Engineer: A tryptophan sits on one of the target's helices, near methionines and leucines and flanked by acidic residues. That is the site on our target, a DUF982 domain-containing protein, and the binder is a nanobody.

The target sequence is MNIMPRFSPVRVVRSSTGEIKTVGSADDAWKTLLDDWPADEGNCFMSALLICMEVQLGERSPEEARVAFIDAAMEAGVPLLS

The starting nanobody is QVQLVESGGGLVQAGGSLRLSCTASGRTSSKNINAWFRQAPGKERDRVSAILWTRKITWYHDSVKGRFTISRDNAKNTVYLQMNSLKPEDTAVYYCAAIYLETRQPFEFEYYWGQGTQVTVSS

The predicted pose of the binder on its target:
Amino acid sequence: MNIMPRFSPVRVVRSSTGEIKTVGSADDAWKTLLDDWPADEGNCFMSALLICMEVQLGERSPEEARVAFIDAAMEAGVPLLS
Amino acid sequence: QVQLVESGGGLVQAGGSLRLSCTASGRTSSKNINAWFRQAPGKERDRVSAILWTRKITWYHDSVKGRFTISRDNAKNTVYLQMNSLKPEDTAVYYCAAIYLETRQPFEFEYYWGQGTQVTVSS
Repeated sequence: MNIMPRFSPVRVVRSSTGEIKTVGSADDAWKTLLDDWPADEGNCFMSALLICMEVQLGERSPEEARVAFIDAAMEAGVPLLS
Repeated sequence: QVQLVESGGGLVQAGGSLRLSCTASGRTSSKNINAWFRQAPGKERDRVSAILWTRKITWYHDSVKGRFTISRDNAKNTVYLQMNSLKPEDTAVYYCAAIYLETRQPFEFEYYWGQGTQVTVSS
């Protein structure tokens, strides 16, 4: 059983379906950034990919991944639900 | 097994330039992320720059923007970091990294580090 460190969930609207996806770990964020992300460009997008990888490796805190993921969503215009 | 070998480090005066190279052997991939990190004595490892497999997307730490340029030559399986206008604060061991994305195991990655190359910038 793989247990990834968690962070307070962030809800995003998937661009392809309009469905709400809940992101609660660096692993969730990593998968979301690599799947169905509206753009594969931008400074925040790249930073989020790197930070999520480092958190999955145990080298950074989960909160850093959460912040980076939110920044990437804002950069890409991906709706965030509060 | 992938090996990453850095080269191009050395001693340089402030304001000078160096070009670091990182050559990968043992694997060819069309989908990977290449990155440069650095670690100065007594400090945590910092992210310096990264480049996505498309070569269109690059990332730079704010402290190096405008001075450093990451690029890649797929034919030579080599990633470069051109470092201009070097400052003493850039002194560190520089590491290259490669993150390989497997197409058959979605969202998994393989991660490799080089051994590092010393860059020393004197005033």

How does the nanobody meet the site?

Analyst: Every structure and binding outcome here comes from prediction, not from measurement. Numbering runs sequentially along each chain, with no antibody scheme. The binder's CDR3 covers the tryptophan, target Trp30, along with Met53 and Leu57. Its CDR2 lies over target Met46 and Leu50, and its framework Arg47 forms a salt bridge with target Glu54. This design is the baseline until an edited one outranks it.

Engineer: What do Leu52Phe, Ile99Leu and Phe107Tyr do to the binder?

Analyst: Computed binding goes down. Originally, binder Leu52 touches target Met46, Ile99 touches Met53, and Phe107 lies against Lys31, Leu34 and Asp35. All three edits are conservative, but the variant has no reliable placement, so its contacts cannot explain the loss.

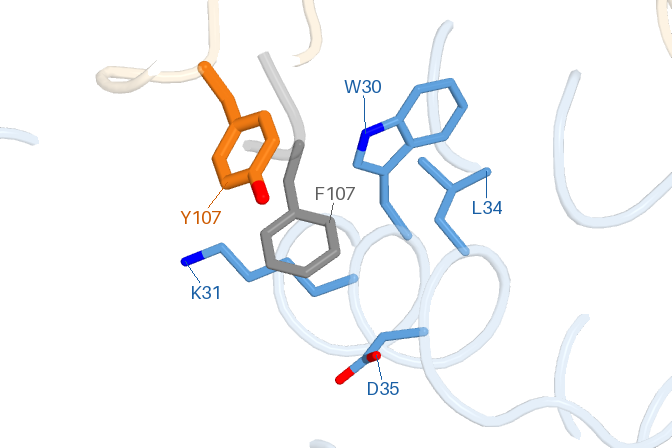
Phe107Tyr on the earlier pose near Trp30, Lys31 and Leu34, with the old side chain gray, the new one orange and target residues blue. Dashes in these pictures mark polar contacts in a single prediction; some don't hold up in repeat predictions, and the text doesn't count them.

Engineer: And Leu52Pro, Ile57Leu and Ile99Val?

Analyst: Predicted affinity falls, and the binding geometry is uncertain. Binder Leu52 and Ile57 share target Met46 in the baseline. Proline restricts the backbone and may distort that part of CDR2.

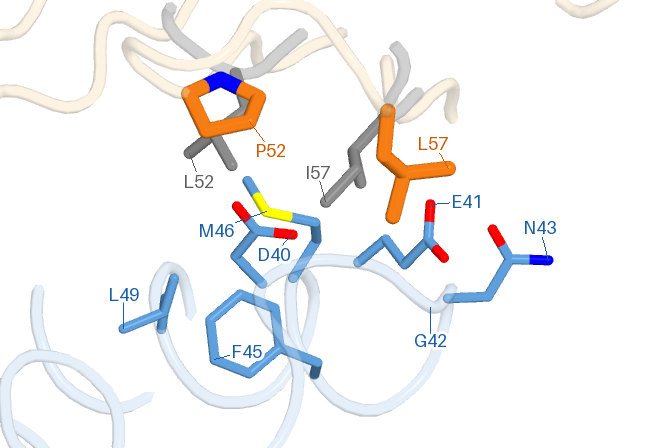
Ile57Leu and Leu52Pro near target Asp40, Phe45 and Met46.

Engineer: What about Trp59Leu, Phe109Tyr and Tyr111Phe?

Analyst: The set is computed to be unfavorable, with no dependable pose. Binder Trp59 covers target Asn43 and Met46, and leucine offers less surface. The other edits move a hydroxyl between two CDR3 rings that both touch target Met53 and Leu57.

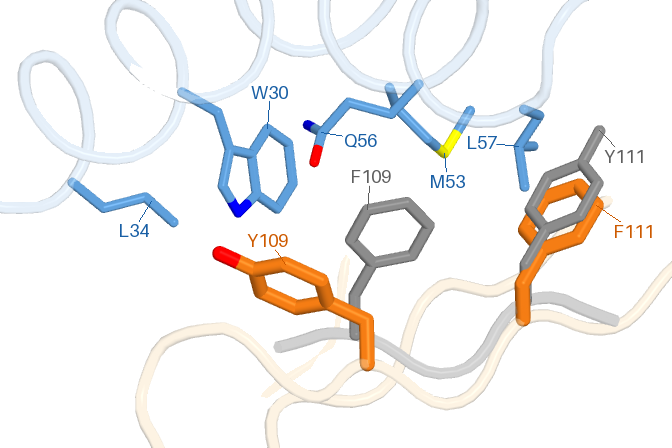
Phe109Tyr and Tyr111Phe on the earlier pose, near target Trp30, Met53 and Leu57.

Engineer: Suppose we combine Ile57Tyr, Trp59His and Phe109Tyr.

Analyst: That is expected to reduce affinity. Each edit adds polarity, and all three original side chains touch a target methionine, Met46 or Met53. That could be a poor match, though the pose is too doubtful to tell.

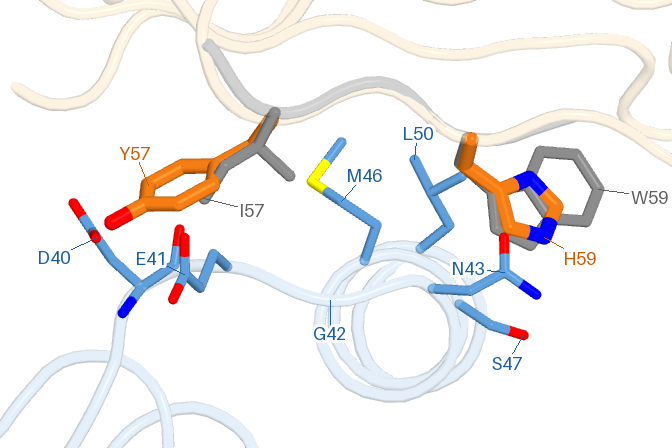
Ile57Tyr and Trp59His on the earlier pose, near target Glu41, Asn43 and Met46.

Engineer: How do Leu52Phe, Ile57Leu and Phe109Val fare?

Analyst: Down goes computed binding, and the nanobody finds no settled position. Binder Phe109 spans target Trp30, Met53, Gln56 and Leu57, a patch that valine may be too short to cover.

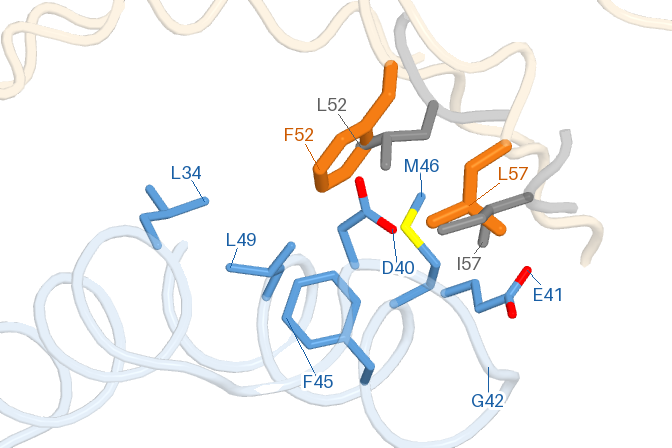
Ile57Leu and Leu52Phe near target Asp40, Phe45 and Met46.

Engineer: What happens with Ala50Gly, Ile57Met and Leu101Thr?

Analyst: Predicted affinity falls. Glycine removes the binder methyl that meets target Leu50, and threonine shortens the side chain against target Trp30. Lost nonpolar contact is plausible, but there is no trustworthy model to confirm it.

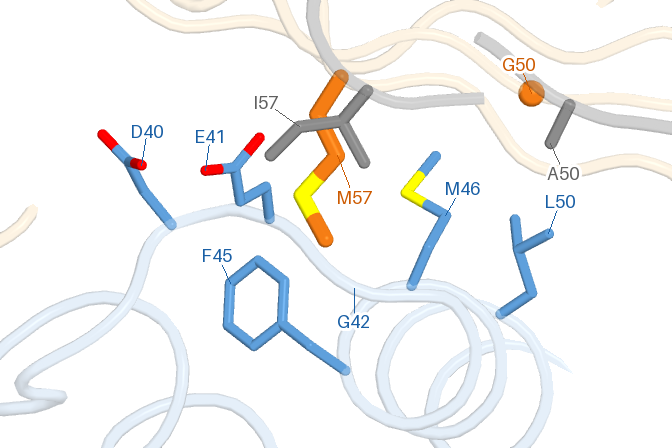
Ile57Met and Ala50Gly near target Asp40, Met46 and Leu50.

Engineer: Take Asn34Met, Leu101His, Gln105Glu and Tyr111Arg.

Analyst: Predicted affinity rises, and this becomes the baseline. Binder His101 keeps leucine's contact with target Trp30 and adds a hydrogen bond to it. Arg111 trades tyrosine's contacts with target Met53 and Leu57 for a salt bridge to Glu59, suiting that acidic edge. Binder Met34 and Glu105 make no lasting contact. Elsewhere, binder Ile33 and Trp59 gain target Leu50, and Arg55 bonds to the backbone of target Leu34. The new polar pairings probably help, but the edits share the credit.

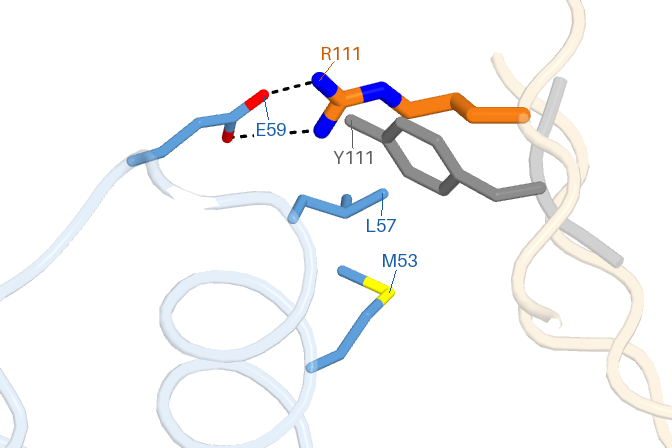
Tyr111Arg near target Met53, Leu57 and Glu59.

Engineer: From there, what about Leu52Tyr, Phe107Trp and Phe109Asp?

Analyst: Computed binding goes down sharply, leaving no credible pose. In this baseline, binder Phe107 rests against the target's N-terminal stretch and Gln56, where tryptophan needs more room. Asp109 would put a charge against target Trp30 and Met53, which is likely costly.

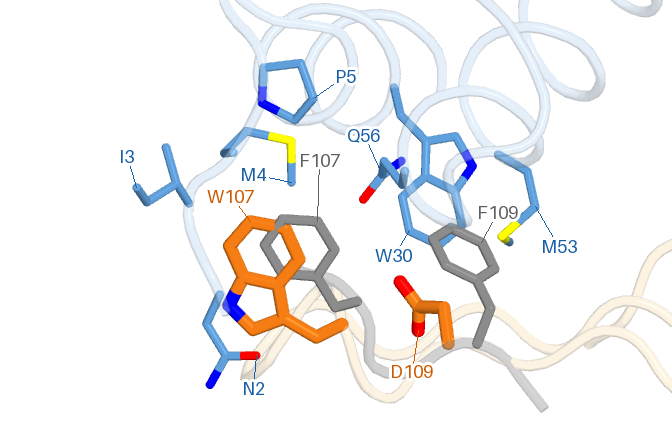
Phe107Trp and Phe109Asp near target Met4, Trp30, Met53 and Gln56.

Engineer: And His101Asp, Glu102Leu, Phe107Ser and Phe109Leu?

Analyst: Together they are computed to be unfavorable. Binder Asp101 preserves the hydrogen bond to target Trp30, and Leu102 stays off the interface. Ser107 exchanges the ring's broad contact for a hydrogen bond to target Asp27, while Leu109 loses target Leu57. The new bond may not repay the lost surface.

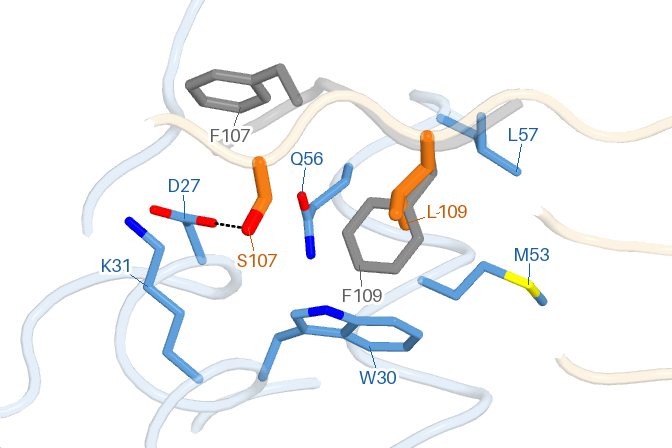
Phe107Ser and Phe109Leu, with the old binder laid onto the new pose, near target Asp27, Trp30 and Leu57.

Engineer: What follows from Leu52Ala, Arg55Glu and Arg104Phe?

Analyst: They are expected to reduce affinity. Binder Ala52 still reaches target Met46, but Glu55 loses the backbone bond to target Leu34, and Phe104 loses a salt bridge to target Asp35. Removing two positive charges and adding a negative one probably suits this acidic surface poorly.

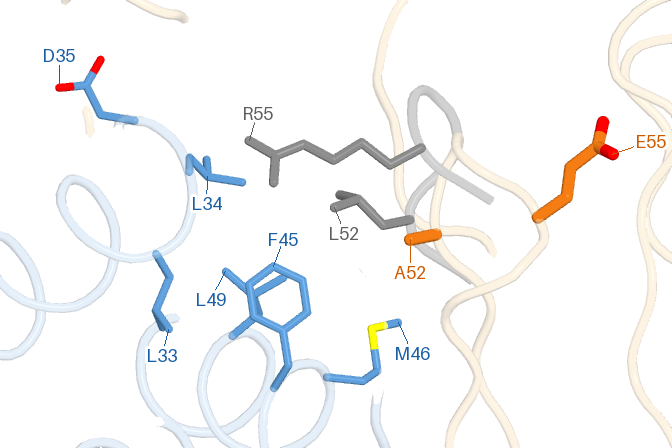
Leu52Ala and Arg55Glu near target Leu34, Asp35 and Met46.

Engineer: How about Thr58Asn, Ile99Val and Phe109Tyr?

Analyst: Predicted affinity falls steeply. Binder Thr58 only grazes the target, and Val99 keeps target Met53. However, Tyr109 loses target Trp30, and binder Leu52 leaves target Met46. The added hydroxyl may unsettle the fit, although this trial does not isolate it.

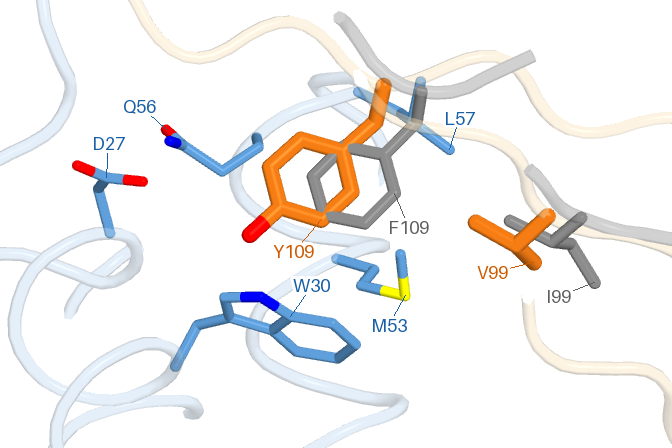
Phe109Tyr and Ile99Val near target Trp30, Met53 and Leu57.

Engineer: Consider His101Leu, Arg104Asp, Pro106Leu and Phe109Gly.

Analyst: Computed binding goes down. Binder Leu101 gives up the hydrogen bond to target Trp30, and Gly109 merely brushes target Met53. Leu106 spreads over much of the vacated patch, and Asp104 gains a backbone hydrogen bond with Trp30. Yet the salt bridges to target Asp35 and Glu54 disappear, so the rearrangement seems to cost more than it recovers.

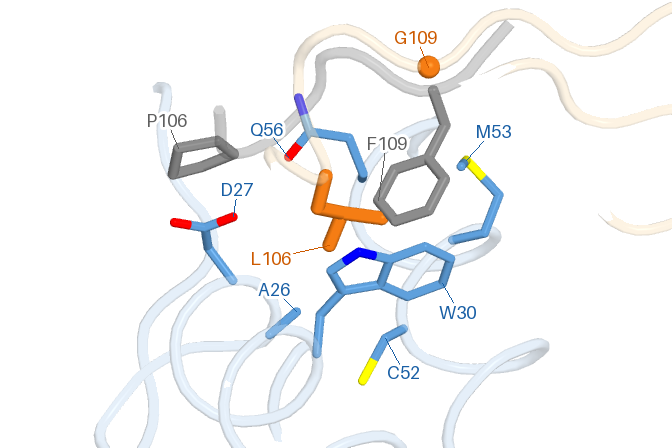
Pro106Leu and Phe109Gly, with the old binder laid onto the new pose, near target Asp27, Trp30 and Met53.

Engineer: What of Leu52Ile, Thr58Ile, Pro106Ala and Phe107Trp?

Analyst: This set is computed to be strongly unfavorable. Binder Pro106, which touches target Asp27, may hold CDR3 in shape, so loosening it beside a larger ring could be disruptive. Without a convincing pose, that remains a guess.

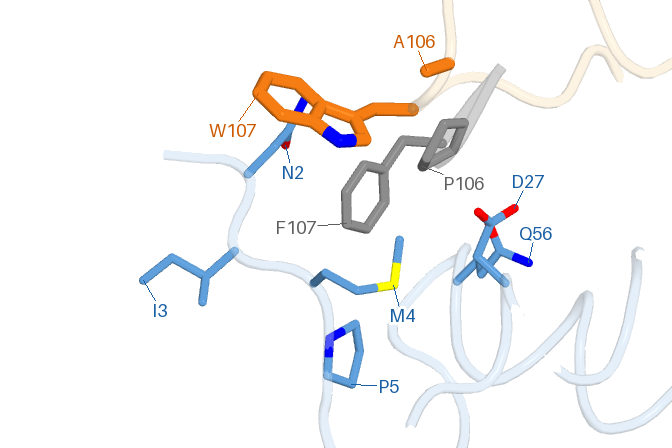
Phe107Trp and Pro106Ala on the earlier pose, near target Met4, Asp27 and Gln56.

Engineer: And Ala50Tyr, Ile57His, Arg104Trp and Arg111Ser?

Analyst: They are expected to reduce affinity greatly, and the complex is poorly defined. The edits remove the arginines paired with target Asp35 and Glu59. They also put a large ring where a small alanine meets target Leu50, possibly crowding it.

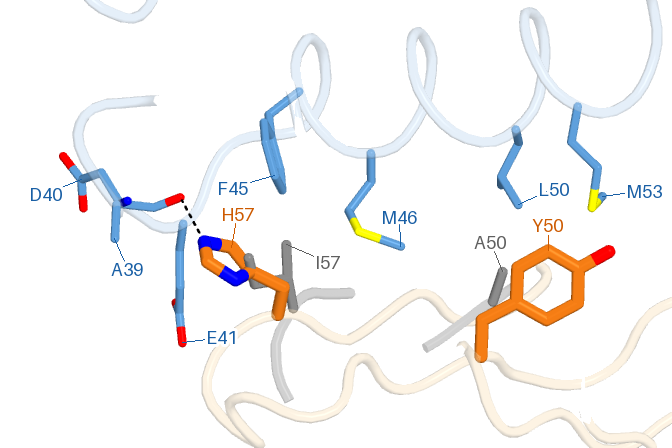
Ile57His and Ala50Tyr near target Asp40, Met46 and Leu50.

Engineer: What do Ile57Ser, Thr103Pro and Phe109Ile give?

Analyst: Computed binding goes up, and all three enter the baseline. Binder Ser57 keeps target Met46 and hydrogen-bonds to the backbone of target Asp40, which an isoleucine side chain cannot do. Ile109 retains target Trp30, Met53, Gln56 and Leu57, so an aromatic ring appears unnecessary there. Binder Leu52 also gains target Phe45. Pro103 does not engage the target, though it might stiffen CDR3.

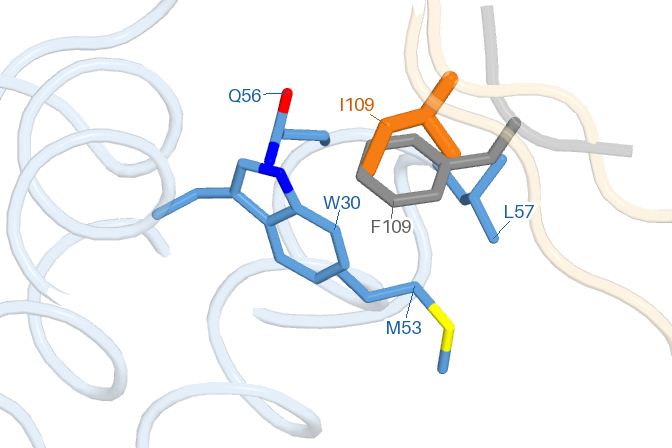
Phe109Ile near target Trp30, Met53, Gln56 and Leu57.

Engineer: How does the binder respond to Ser30Asn, Asn32Ala and Glu110Arg?

Analyst: The edits are expected to enhance affinity and are carried forward. Binder Ala32 touches target Trp30 as asparagine does, while positions 30 and 110 stay out of steady contact. The contacts don't explain the gain, though a more positive binder may suit the acidic target.

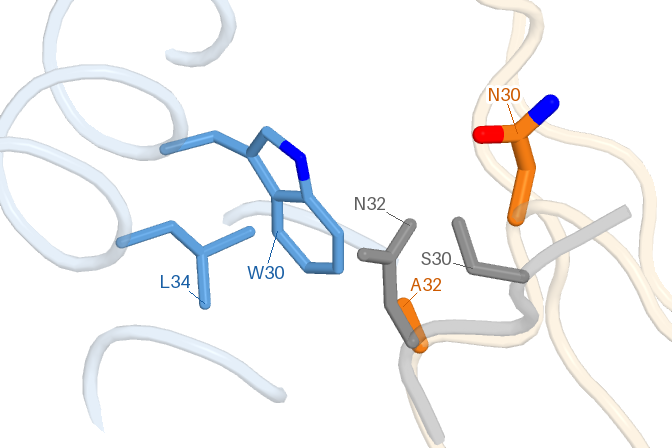
Asn32Ala and Ser30Asn near target Trp30 and Leu34.

Engineer: What about Ile99Val, Arg104Ser and Pro106Thr?

Analyst: Predicted affinity is essentially unchanged, so the baseline stays. Binder Val99 keeps target Met53 but loses Trp30. In this baseline, binder Arg104 has no persistent partner and Pro106 only skims the target, which may explain the tolerance.

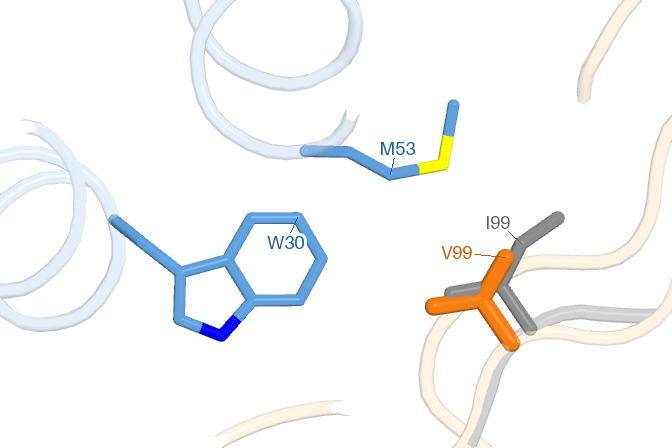
Ile99Val near target Trp30 and Met53.

Engineer: And Ile99Thr, Pro106Thr, Phe107Ser and Ile109Leu?

Analyst: That combination is computed to be unfavorable. Binder Thr99 and Leu109 both lose target Trp30, Ser107 keeps only a faint touch on target Asp27, and binder Leu52 leaves target Phe45. Pro106Thr also appears in the neutral trial, so I suspect the thinner nonpolar contact.

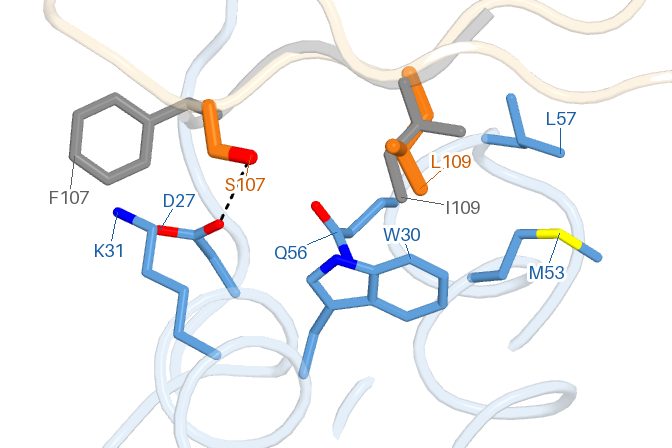
Ile109Leu and Phe107Ser near target Asp27, Trp30 and Met53.

Engineer: What comes of Ile33Leu, Lys56Arg, Thr58Trp and Ile99Phe?

Analyst: Predicted affinity falls a long way. Binder Leu33 trades target Trp30 for Met53, and Phe99 also loses Trp30. Arg56 and Trp58 add no firm contact. Meanwhile, binder Ser57 leaves target Met46, and Trp59 loses its hydrogen bond to target Ser47. The reshaped side chains may disturb both patches at once.

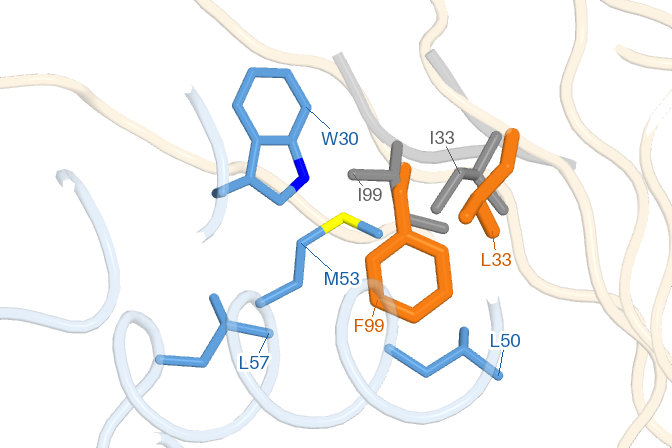
Ile33Leu and Ile99Phe near target Trp30, Leu50 and Met53.

Engineer: Which design is best overall?

Analyst: The baseline carrying Ser30Asn, Asn32Ala, Asn34Met, Ile57Ser, Leu101His, Gln105Glu, Thr103Pro, Phe109Ile, Glu110Arg and Tyr111Arg. Its predicted binding is far better than the start's, with moderate confidence in the interface.

Its sequence is QVQLVESGGGLVQAGGSLRLSCTASGRTSNKAIMAWFRQAPGKERDRVSAILWTRKSTWYHDSVKGRFTISRDNAKNTVYLQMNSLKPEDTAVYYCAAIYHEPREPFEIRRYWGQGTQVTVSS

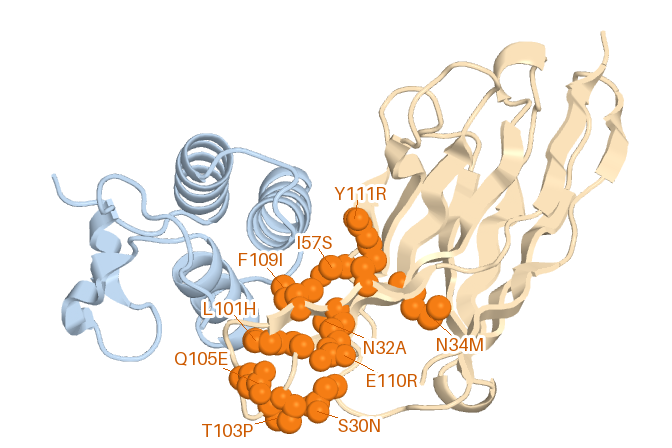
The final complex, with the target pale blue, the binder pale orange and side chains that differ from the start as orange spheres.

Engineer: So what does this target want from a binder?

Analyst: The predictions favor nonpolar cover over two patches, with polar partners around them, though no trial isolates a single edit. Target Trp30 is surrounded by binder Ala32, Ile33, Ile99 and Ile109, with the last two also covering Met53. Binder position 101 suits a side chain that can hydrogen-bond to Trp30, such as histidine. Target Phe45, Met46 and Leu50 form the other patch, met by a small Ala50, an aliphatic Leu52 and a broad Trp59.

At the edges, the predictions favor a small polar Ser57 against the backbone of target Asp40, and Phe107 beside target Asp27. Arginines at binder positions 47, 55 and 111 pair with target Glu54, Asp40 and Glu59.

They weigh against sets that remove paired arginines, put aromatic bulk at binder positions 50, 52 or 99, swap Phe107 for serine or tryptophan, make position 109 polar or tiny, or pull several side chains away from target Trp30.